# Substitutions in an antibody Fv against Moritella acylphosphatase

The target is acylphosphatase from Moritella: MSQQGNQIIVHGRVQMVGFRYATAQQALQLGLTGHAINLKNGDVEVQIFGDKTELDKLIIWLREGPDTAQVDALEISALDYKMLSSFTQG

The starting Fv, numbered sequentially along each chain, is: VH: EVQLVQSGAEVKKPGESLKISCKGSGYTFTVAFIGWVRQMPGKGLEWMGIIHADLGVLRYSPSFQGQVTISADKSITTAYLQWSSLKASDTAMYYCARKALIGFTVIIDLWGQGTLVTVSS VL: DIVMTQTPLSSPVTLGQPASISCRSSQSLNHPVRKIRLSWLQQRPGQPPRLLIYEASNRFSGVPDRFSGSGAGTDFTLKISRVEAEDVGVYYCMQDLRRPPTFGGGTKVEIK

A model of the two together, with the target as the first chain:
Amino acid sequence: MSQQGNQIIVHGRVQMVGFRYATAQQALQLGLTGHAINLKNGDVEVQIFGDKTELDKLIIWLREGPDTAQVDALEISALDYKMLSSFTQG
Amino acid sequence: EVQLVQSGAEVKKPGESLKISCKGSGYTFTVAFIGWVRQMPGKGLEWMGIIHADLGVLRYSPSFQGQVTISADKSITTAYLQWSSLKASDTAMYYCARKALIGFTVIIDLWGQGTLVTVSS
Amino acid sequence: DIVMTQTPLSSPVTLGQPASISCRSSQSLNHPVRKIRLSWLQQRPGQPPRLLIYEASNRFSGVPDRFSGSGAGTDFTLKISRVEAEDVGVYYCMQDLRRPPTFGGGTKVEIK
């Protein structure tokens, strides 16, 4: 199985609404590593690493986000795979 | 071949229940959403709602909230649309549609063949 | 909800001649990251809709090059450069900028 990475910049009302926590829970459920961090401009940066199928699942989930957030857009790019042990917030 | 195959046409009476299906094949079902669209006879298209079979997303358009139930079973790659008590006004063609990540774009790229539901006394 | 208005309601066309369909949205469909959130669908008689154009101007895979989309903001156009018999049907614009996605009322293309 091919290991890959993606960066997703999440635009919207996505800070201080439990977005990073919900993303972390979904990423762990999918077996993905990476991070979700708040950016100064109000966006969230998500980086995920793992199998392409599970990456695509998280990306499509992020388009909707948790009920407490309002995701307006995703800015998606490819990353080289990076071996990490966990998914972190912040 | 990537496709959505819907269950066959239904002729029902008012007050009866109904569950119609949409089976996805030729792709990994759990990487995309399935949406439902109504087309009343001689009318245009209306978005009803959307579901993700695996990831806990279920949303209804406001005019359909409480009117139908959307569900899915990922083990058989199938989404469902159901009514507990049909009305004559539910007579319509119902389509399922796939909302998928194509490249880096999320779009509705595939439609099922439709299920005609006729509700008459 | 974003209201989508299509004109004309019916477009009778001689075979081999162009057809042009307009769509207007009640608010801008431009997005700085998601691009233009306007799609065009074709529904041939007795068939389901199929995607023709996404992001206002991109032809979907397998769509003939006689179909082209243009526009931005609130005003969009679908053009068929040379109408063929298989192009008969109803054409819908659709927005997916704001939930729920909404559709125009449709434009029937028919051969006169």
């Amino acid at each position: 199985m091919s290991q890959q990475g993606n960066q997703i910049i999440v635009h919207g009302r996505v800070q201080m609404v439990g977005f990073r926590y919900a993303t972390a829970q979904q990423a762990l459920q999918l077996g993905l590593t990476g991070h979700a961090i708040n950016l100064k401009n109000g966006d969230v940066e998500v980086q995920i690493f793992g199998d392409k199928t599970e990456l695509d699942k998280l990306i499509i989930w992020l388009r909707e986000g948790p009920d407490t957030a309002q995701v307006d857009a995703l800015e998606i790019s490819a990353l080289d795979y990076k071996m990490l042990s966990s998914f972190t917030q912040g | 071949e990537v496709q959505l195959v819907q269950s066959g046409a239904e002729v029902k009476k008012p007050g009866e229940s109904l569950k119609i299906s949409c089976k996805g094949s030729g792709y990994t079902f759990t990487v995309a959403f399935i949406g439902w669209v109504r087309q009343m006879p001689g009318k245009g298209l209306e978005w009803m709602g959307i579901i993700h079979a695996d990831l806990g997303v279920l949303r209804y358009s406001p005019s359909f909230q409480g009117q139908v139930t959307i569900s899915a079973d990922k083990s058989i790659t199938t989404a469902y649309l159901q009514w507990s008590s049909l009305k004559a006004s539910d007579t319509a063609m119902y389509y399922c549609a796939r909302k998928a990540l194509i490249g880096f774009t999320v779009i509705i790229d595939l439609w099922g063949q439709g299920t005609l539901v006729t509700v008459s006394s | 909800d974003i209201v989508m208005t299509q004109t004309p309601l019916s477009s009778p066309v001689t075979l081999g001649q162009p057809a042009s369909i307009s769509c207007r949205s009640s608010q801008s469909l431009n997005h700085p990251v998601r691009k233009i959130r306007l799609s065009w669908l074709q529904q041939r008689p007795g068939q389901p809709p199929r995607l023709l154009i996404y992001e206002a101007s991109n032809r979907f895979s397998g769509v003939p090059d006689r179909f082209s989309g243009s526009g931005a903001g609130t005003d969009f156009t679908l053009k068929i450069s040379r109408v063929e018999a298989e192009d008969v049907g109803v054409y819908y614009c659709m927005q997916d900028l704001r939930r729920p996605p909404t559709f125009g009322g449709g434009t029937k293309v028919e051969i006169k």

All structures and binding effects described here are computed predictions rather than experimental measurements.

## Trial 1: VH L101N / VL R99K

VH L101 rests against target I59, and VL R99 forms a salt bridge with target E64. Replacing both is computed to be unfavorable, so the starting design remains the running best. The variant cannot be placed reliably on the target, leaving the cause unclear.

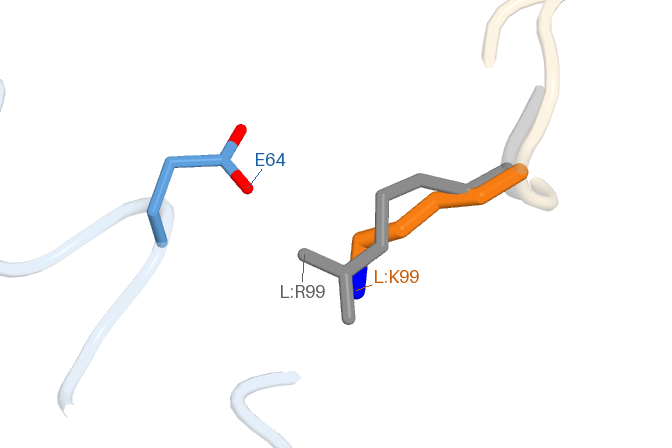
VL R99K near target E64, overlaid on the earlier design's pose, with the old side chain gray, the new one orange and the target blue. Dashes in these pictures mark polar contacts in a single prediction; the text follows the consensus of the predictions, so the two can differ.

## Trial 2: VH H52Y

VH H52, in CDR-H2, grazes target I60. Tyrosine here is computed to be unfavorable and is dropped. No dependable pose emerges, though the larger ring may be hard to accommodate beside the target helix.

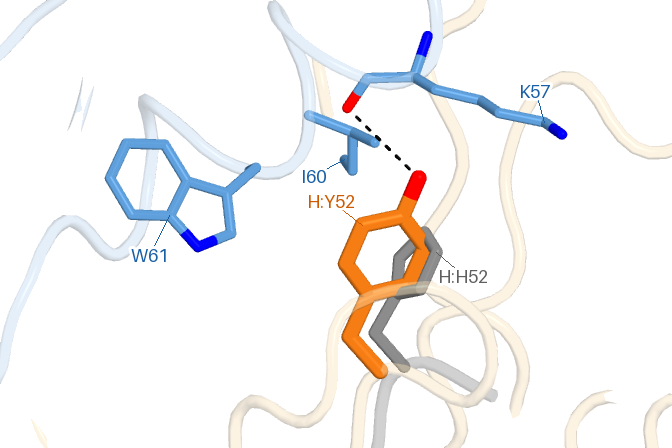
VH H52Y with target K57, I60 and W61.

## Trial 3: VH A100E

VH A100, in CDR-H3, also makes only marginal contact with target I60. The substitution is computed to be unfavorable, and alanine stays. The new pose is uncertain, but a longer, charged side chain plausibly suits this nonpolar neighbor poorly.

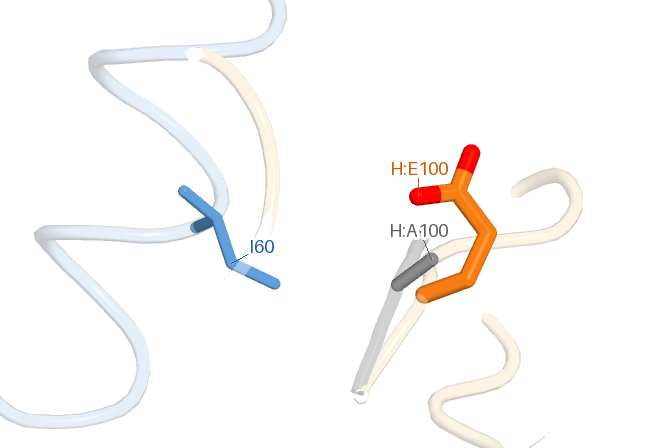
VH A100E beside target I60, overlaid on the earlier design's pose.

## Trial 4: VH F33V/F104D

VH F33 lies against target I60 and E64, while VH F104 covers target I76 and S77. The pair is computed to be strongly favorable and becomes the running best.

VH V33 and D104 only brush target I60 and I76, respectively. Elsewhere, VH I50 meets target E64, and VL D96 gains a backbone hydrogen bond to target R63. VL R37 replaces VL R34 near that like-charged arginine, and VL V33 and R34 lose contact with target A73. Shedding aromatic bulk may let the Fv settle differently, but this trial isolates neither substitution.

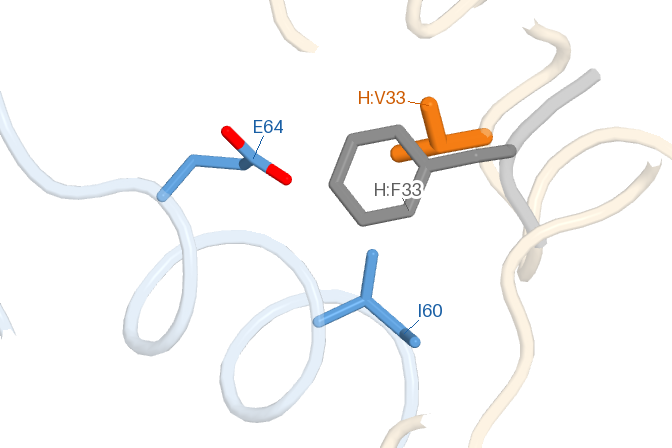
VH F33V with target I60 and E64.

## Trial 5: VL H31T

VL H31, in CDR-L1, contacts the target strand residues H11, D72 and A73. Threonine is computed to be favorable and is carried forward. It keeps the contact with target A73, while VL P32 takes over target H11. The smaller side chain probably lets the loop fit the strands better.

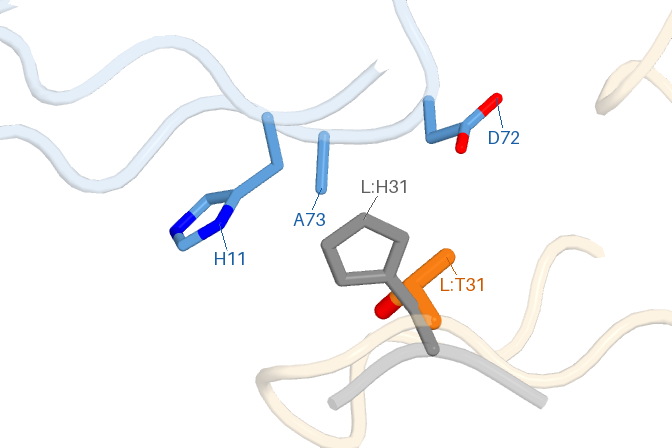
VL H31T with target H11, D72 and A73.

## Trial 6: VH L55I / VL D96S

VH L55 nestles among target L30, K57 and W61 and makes a backbone hydrogen bond to target Q26. VL D96 makes one to target R63. Together the substitutions are computed to be unfavorable, and neither is kept.

Serine preserves its bond, whereas isoleucine retains the packing but loses the bond to target Q26. Among other shifts, VH L101 leaves target I60. Branching close to the backbone may disturb CDR-H2, although removing the VL charge near target R63 could also matter.

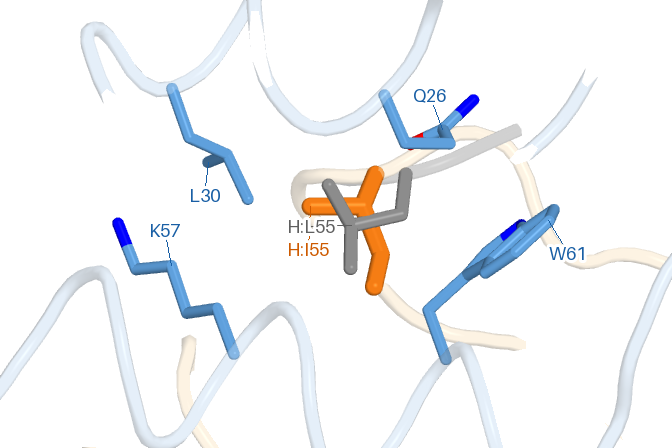
VH L55I with target Q26, L30, K57 and W61.

## Trial 7: VH K99A/D104Y / VL R37L

VH K99 pairs with target E64 and, like VL R37, sits near the positive target R63. VH D104 skims target I76. This combination is computed to be unfavorable, so the running best stands.

Tyrosine lies against target I76 and S77, but alanine and leucine scarcely reach the target. Losing the salt bridge may outweigh any relief of charge repulsion, or an aromatic ring at VH 104 may itself be a liability.

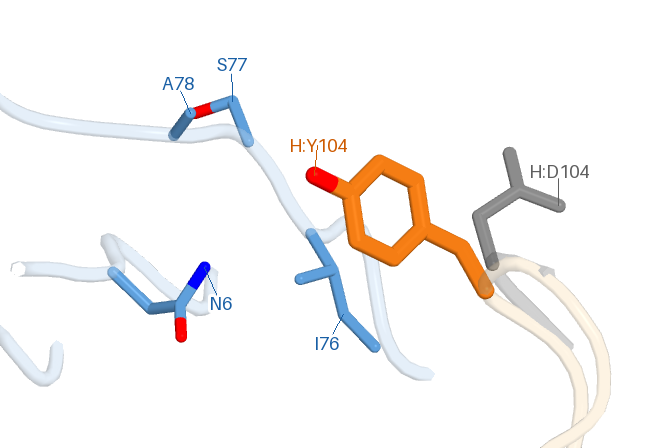
VH D104Y with target N6, I76, S77 and A78.

## Trial 8: VH T28D

VH T28 lightly touches target T53. Aspartate is computed to be neutral and is not adopted. Its contact is equally faint, although VH T30 gains a hydrogen bond to target K57. The position seems too peripheral to matter much.

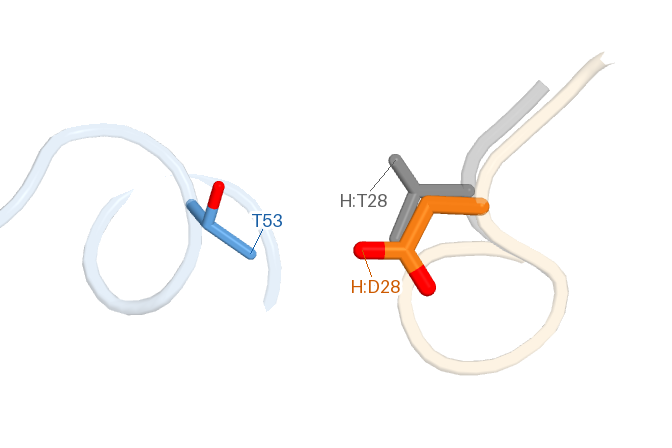
VH T28D beside target T53.

## Trial 9: VH V33F

VH V33 just reaches target I60. Restoring phenylalanine is computed to make little difference, and the running best keeps valine.

The ring again covers target I60 and E64, and VL R99 gains a salt bridge to the latter, but VH I50 and L101 lose contacts with those residues. These exchanges may cancel. By inference, VH F104D supplies most of the gain in trial 4.

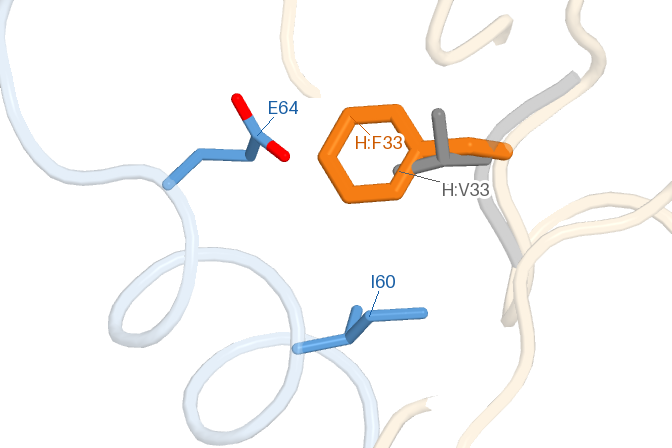
VH V33F with target I60 and E64.

## Trial 10: VH V106S / VL T31N/R99Q

VH V106 presses against target I60 and R63, VL T31 contacts target A73, and VL R99 hydrogen-bonds to the backbone of target E64 and A69. The set is computed to be strongly unfavorable and is discarded.

Asparagine still contacts target A73, but serine only grazes target R63, and glutamine bonds to target E64 alone. VL K35 also loses its bond to target L74. Reduced nonpolar packing and the missing arginine are both plausible causes.

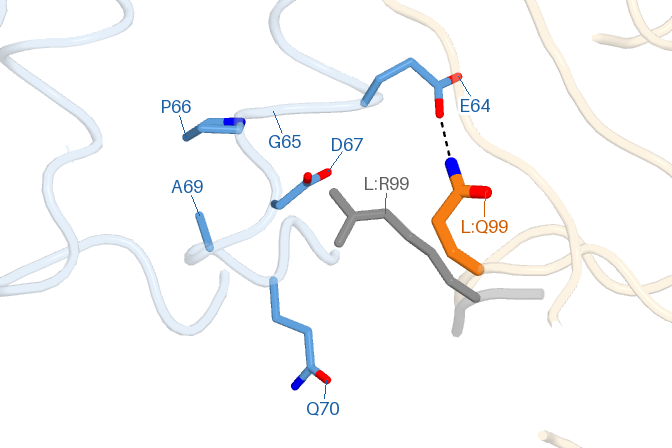
VL R99Q with target E64, G65, P66, D67, A69 and Q70.

## Trial 11: VH V33F/H52N/I108V

VH V33 and H52 each brush target I60, while VH I108 has no persistent target contact. The three substitutions are computed to be favorable, and all enter the running best.

Phenylalanine covers target I60 and E64, and VL R99 regains its salt bridge, much as in trial 9. Because VH V33F alone is neutral, the gain probably involves VH H52N, VH I108V or their interplay with the ring. The contacts do not explain it: asparagine remains marginal, and valine stays off the target.

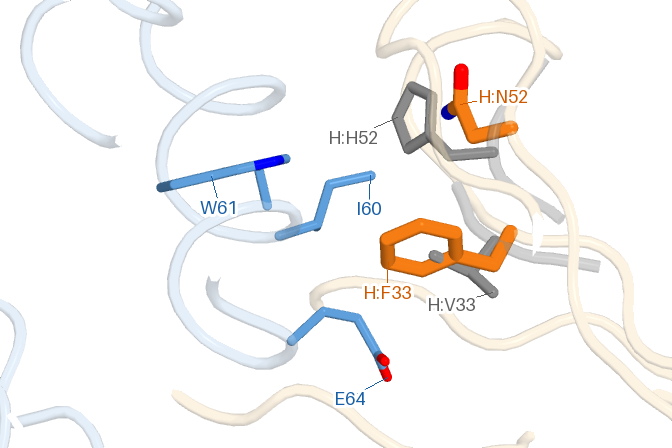
VH V33F/H52N with target I60, W61 and E64.

## Trial 12: VL K35R

VL K35 hydrogen-bonds to the backbone of target L74. The computed effect of arginine is negligible, so lysine stays. Arginine loses the bond and hardly contacts that residue, suggesting that the bond contributes little.

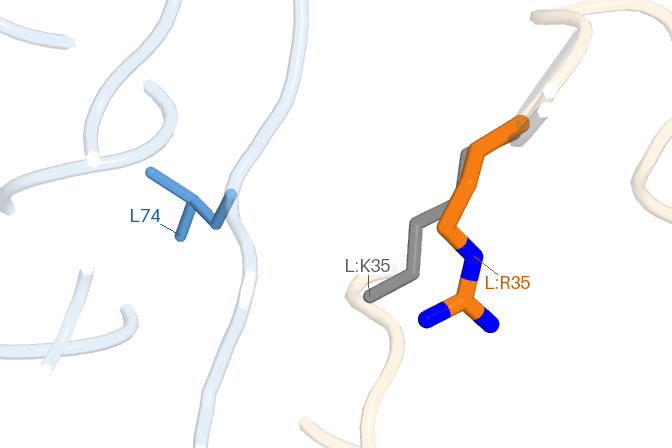
VL K35R beside target L74.

## Trial 13: VH V31Y / VL R99K

VH V31 lies against target D56 and K57. VL R99 forms a salt bridge with target E64 and hydrogen-bonds to the backbone of target E64, G65 and P66. Changing both is computed to be unfavorable, and the pair is set aside.

Tyrosine bonds to target T53 and contacts target K57, which VH L55 no longer packs against. Lysine keeps the backbone bond to target E64 but loses the other polar links. It probably cannot match arginine's broad array of hydrogen-bond donors, though tyrosine may share the blame.

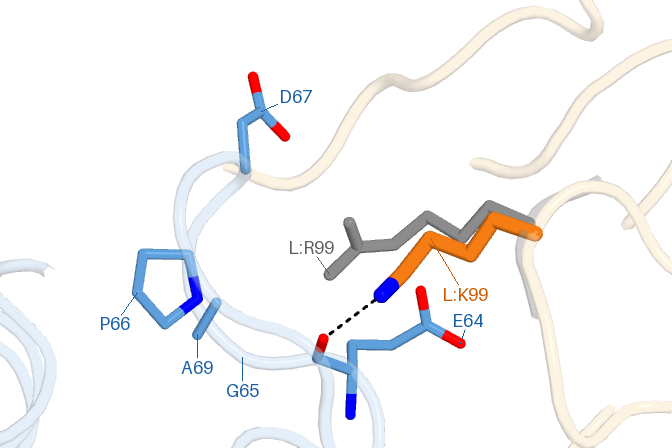
VL R99K with target E64, G65, P66, D67 and A69.

## Trial 14: VH R59K

VH R59 forms salt bridges with target E64 and D67 and bonds to the backbone of target G65. Lysine is computed to be about equivalent, and arginine is retained. Only the bridge to target E64 disappears, perhaps tolerably because VH K99 and VL R99 also pair with that glutamate.

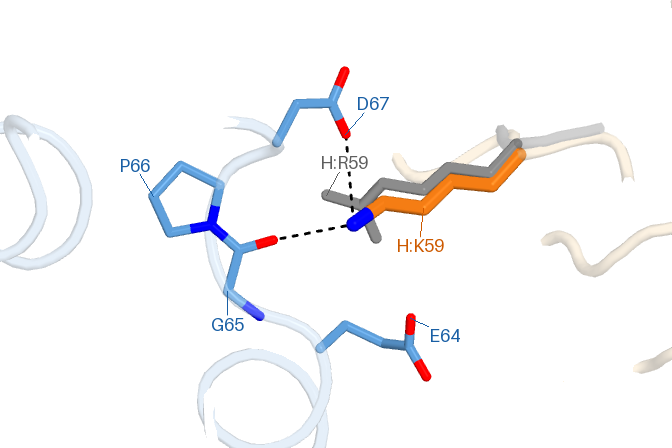
VH R59K with target E64, G65, P66 and D67.

## Trial 15: VL K35P

In the running best, VL K35 bonds to the backbone of target L74. Proline is computed to have no appreciable effect and is not carried forward. It makes no lasting target contact, and VH V106 loses its packing against target I60. The lysine's bond again appears dispensable.

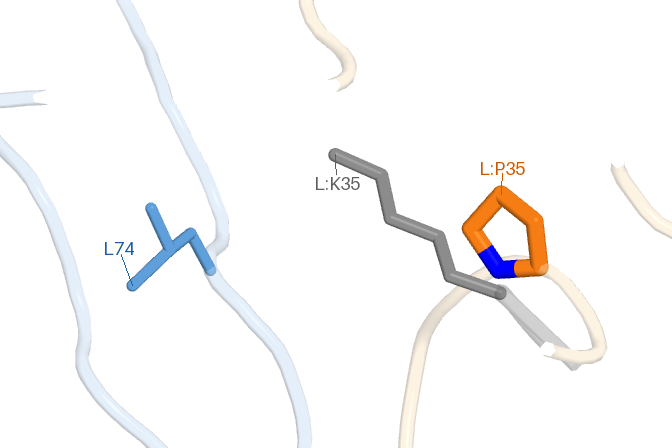
VL K35P beside target L74.

## VH H52N/F104D/I108V / VL H31T

The overall best is the design from trial 11: VH: EVQLVQSGAEVKKPGESLKISCKGSGYTFTVAFIGWVRQMPGKGLEWMGIINADLGVLRYSPSFQGQVTISADKSITTAYLQWSSLKASDTAMYYCARKALIGDTVIVDLWGQGTLVTVSS VL: DIVMTQTPLSSPVTLGQPASISCRSSQSLNTPVRKIRLSWLQQRPGQPPRLLIYEASNRFSGVPDRFSGSGAGTDFTLKISRVEAEDVGVYYCMQDLRRPPTFGGGTKVEIK

It is computed to be far more favorable than the start, and its interface is modelled with confidence. VH 33 has returned to its original phenylalanine.

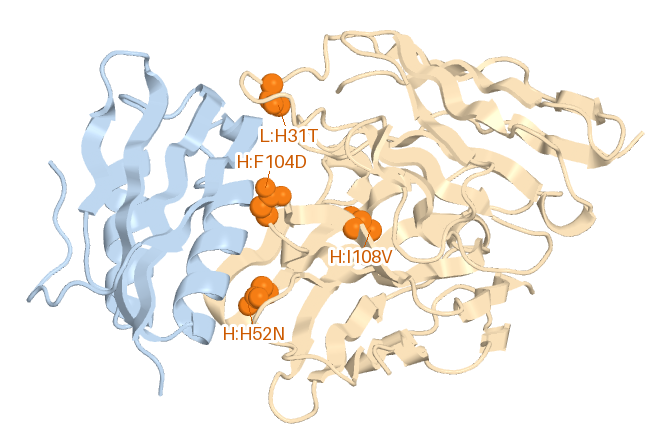
The final complex, with the target pale blue, the Fv pale orange and side chains that differ from the start as orange spheres.

## What this target wants from a binder

The predictions favor nonpolar side chains against the target's helical surface around L30, I59, I60 and W61. VH F33, L55, L101 and V106 supply them, with VH D54 pairing with target K57 alongside. Target E64, D67 and the backbone between them are met by positive charges at VH 59, VH 99 and VL 99. Lysine serves as well as arginine at VH 59, whereas every variant lacking VL R99 fares worse, although each carries other substitutions too.

Along the target strands, the predictions favor smaller residues: threonine at VL 31 and, by inference, aspartate over an aromatic ring at VH 104. VL R98 complements target D72 nearby, and VH 28 and VL 35 tolerate the replacements tried.

The clearest things to avoid are tyrosine at VH 52 and glutamate at VH 100, both beside target I60. The combined trials also argue, less directly, against polar residues at VH 101 or 106 and against stripping positive charge from around target E64.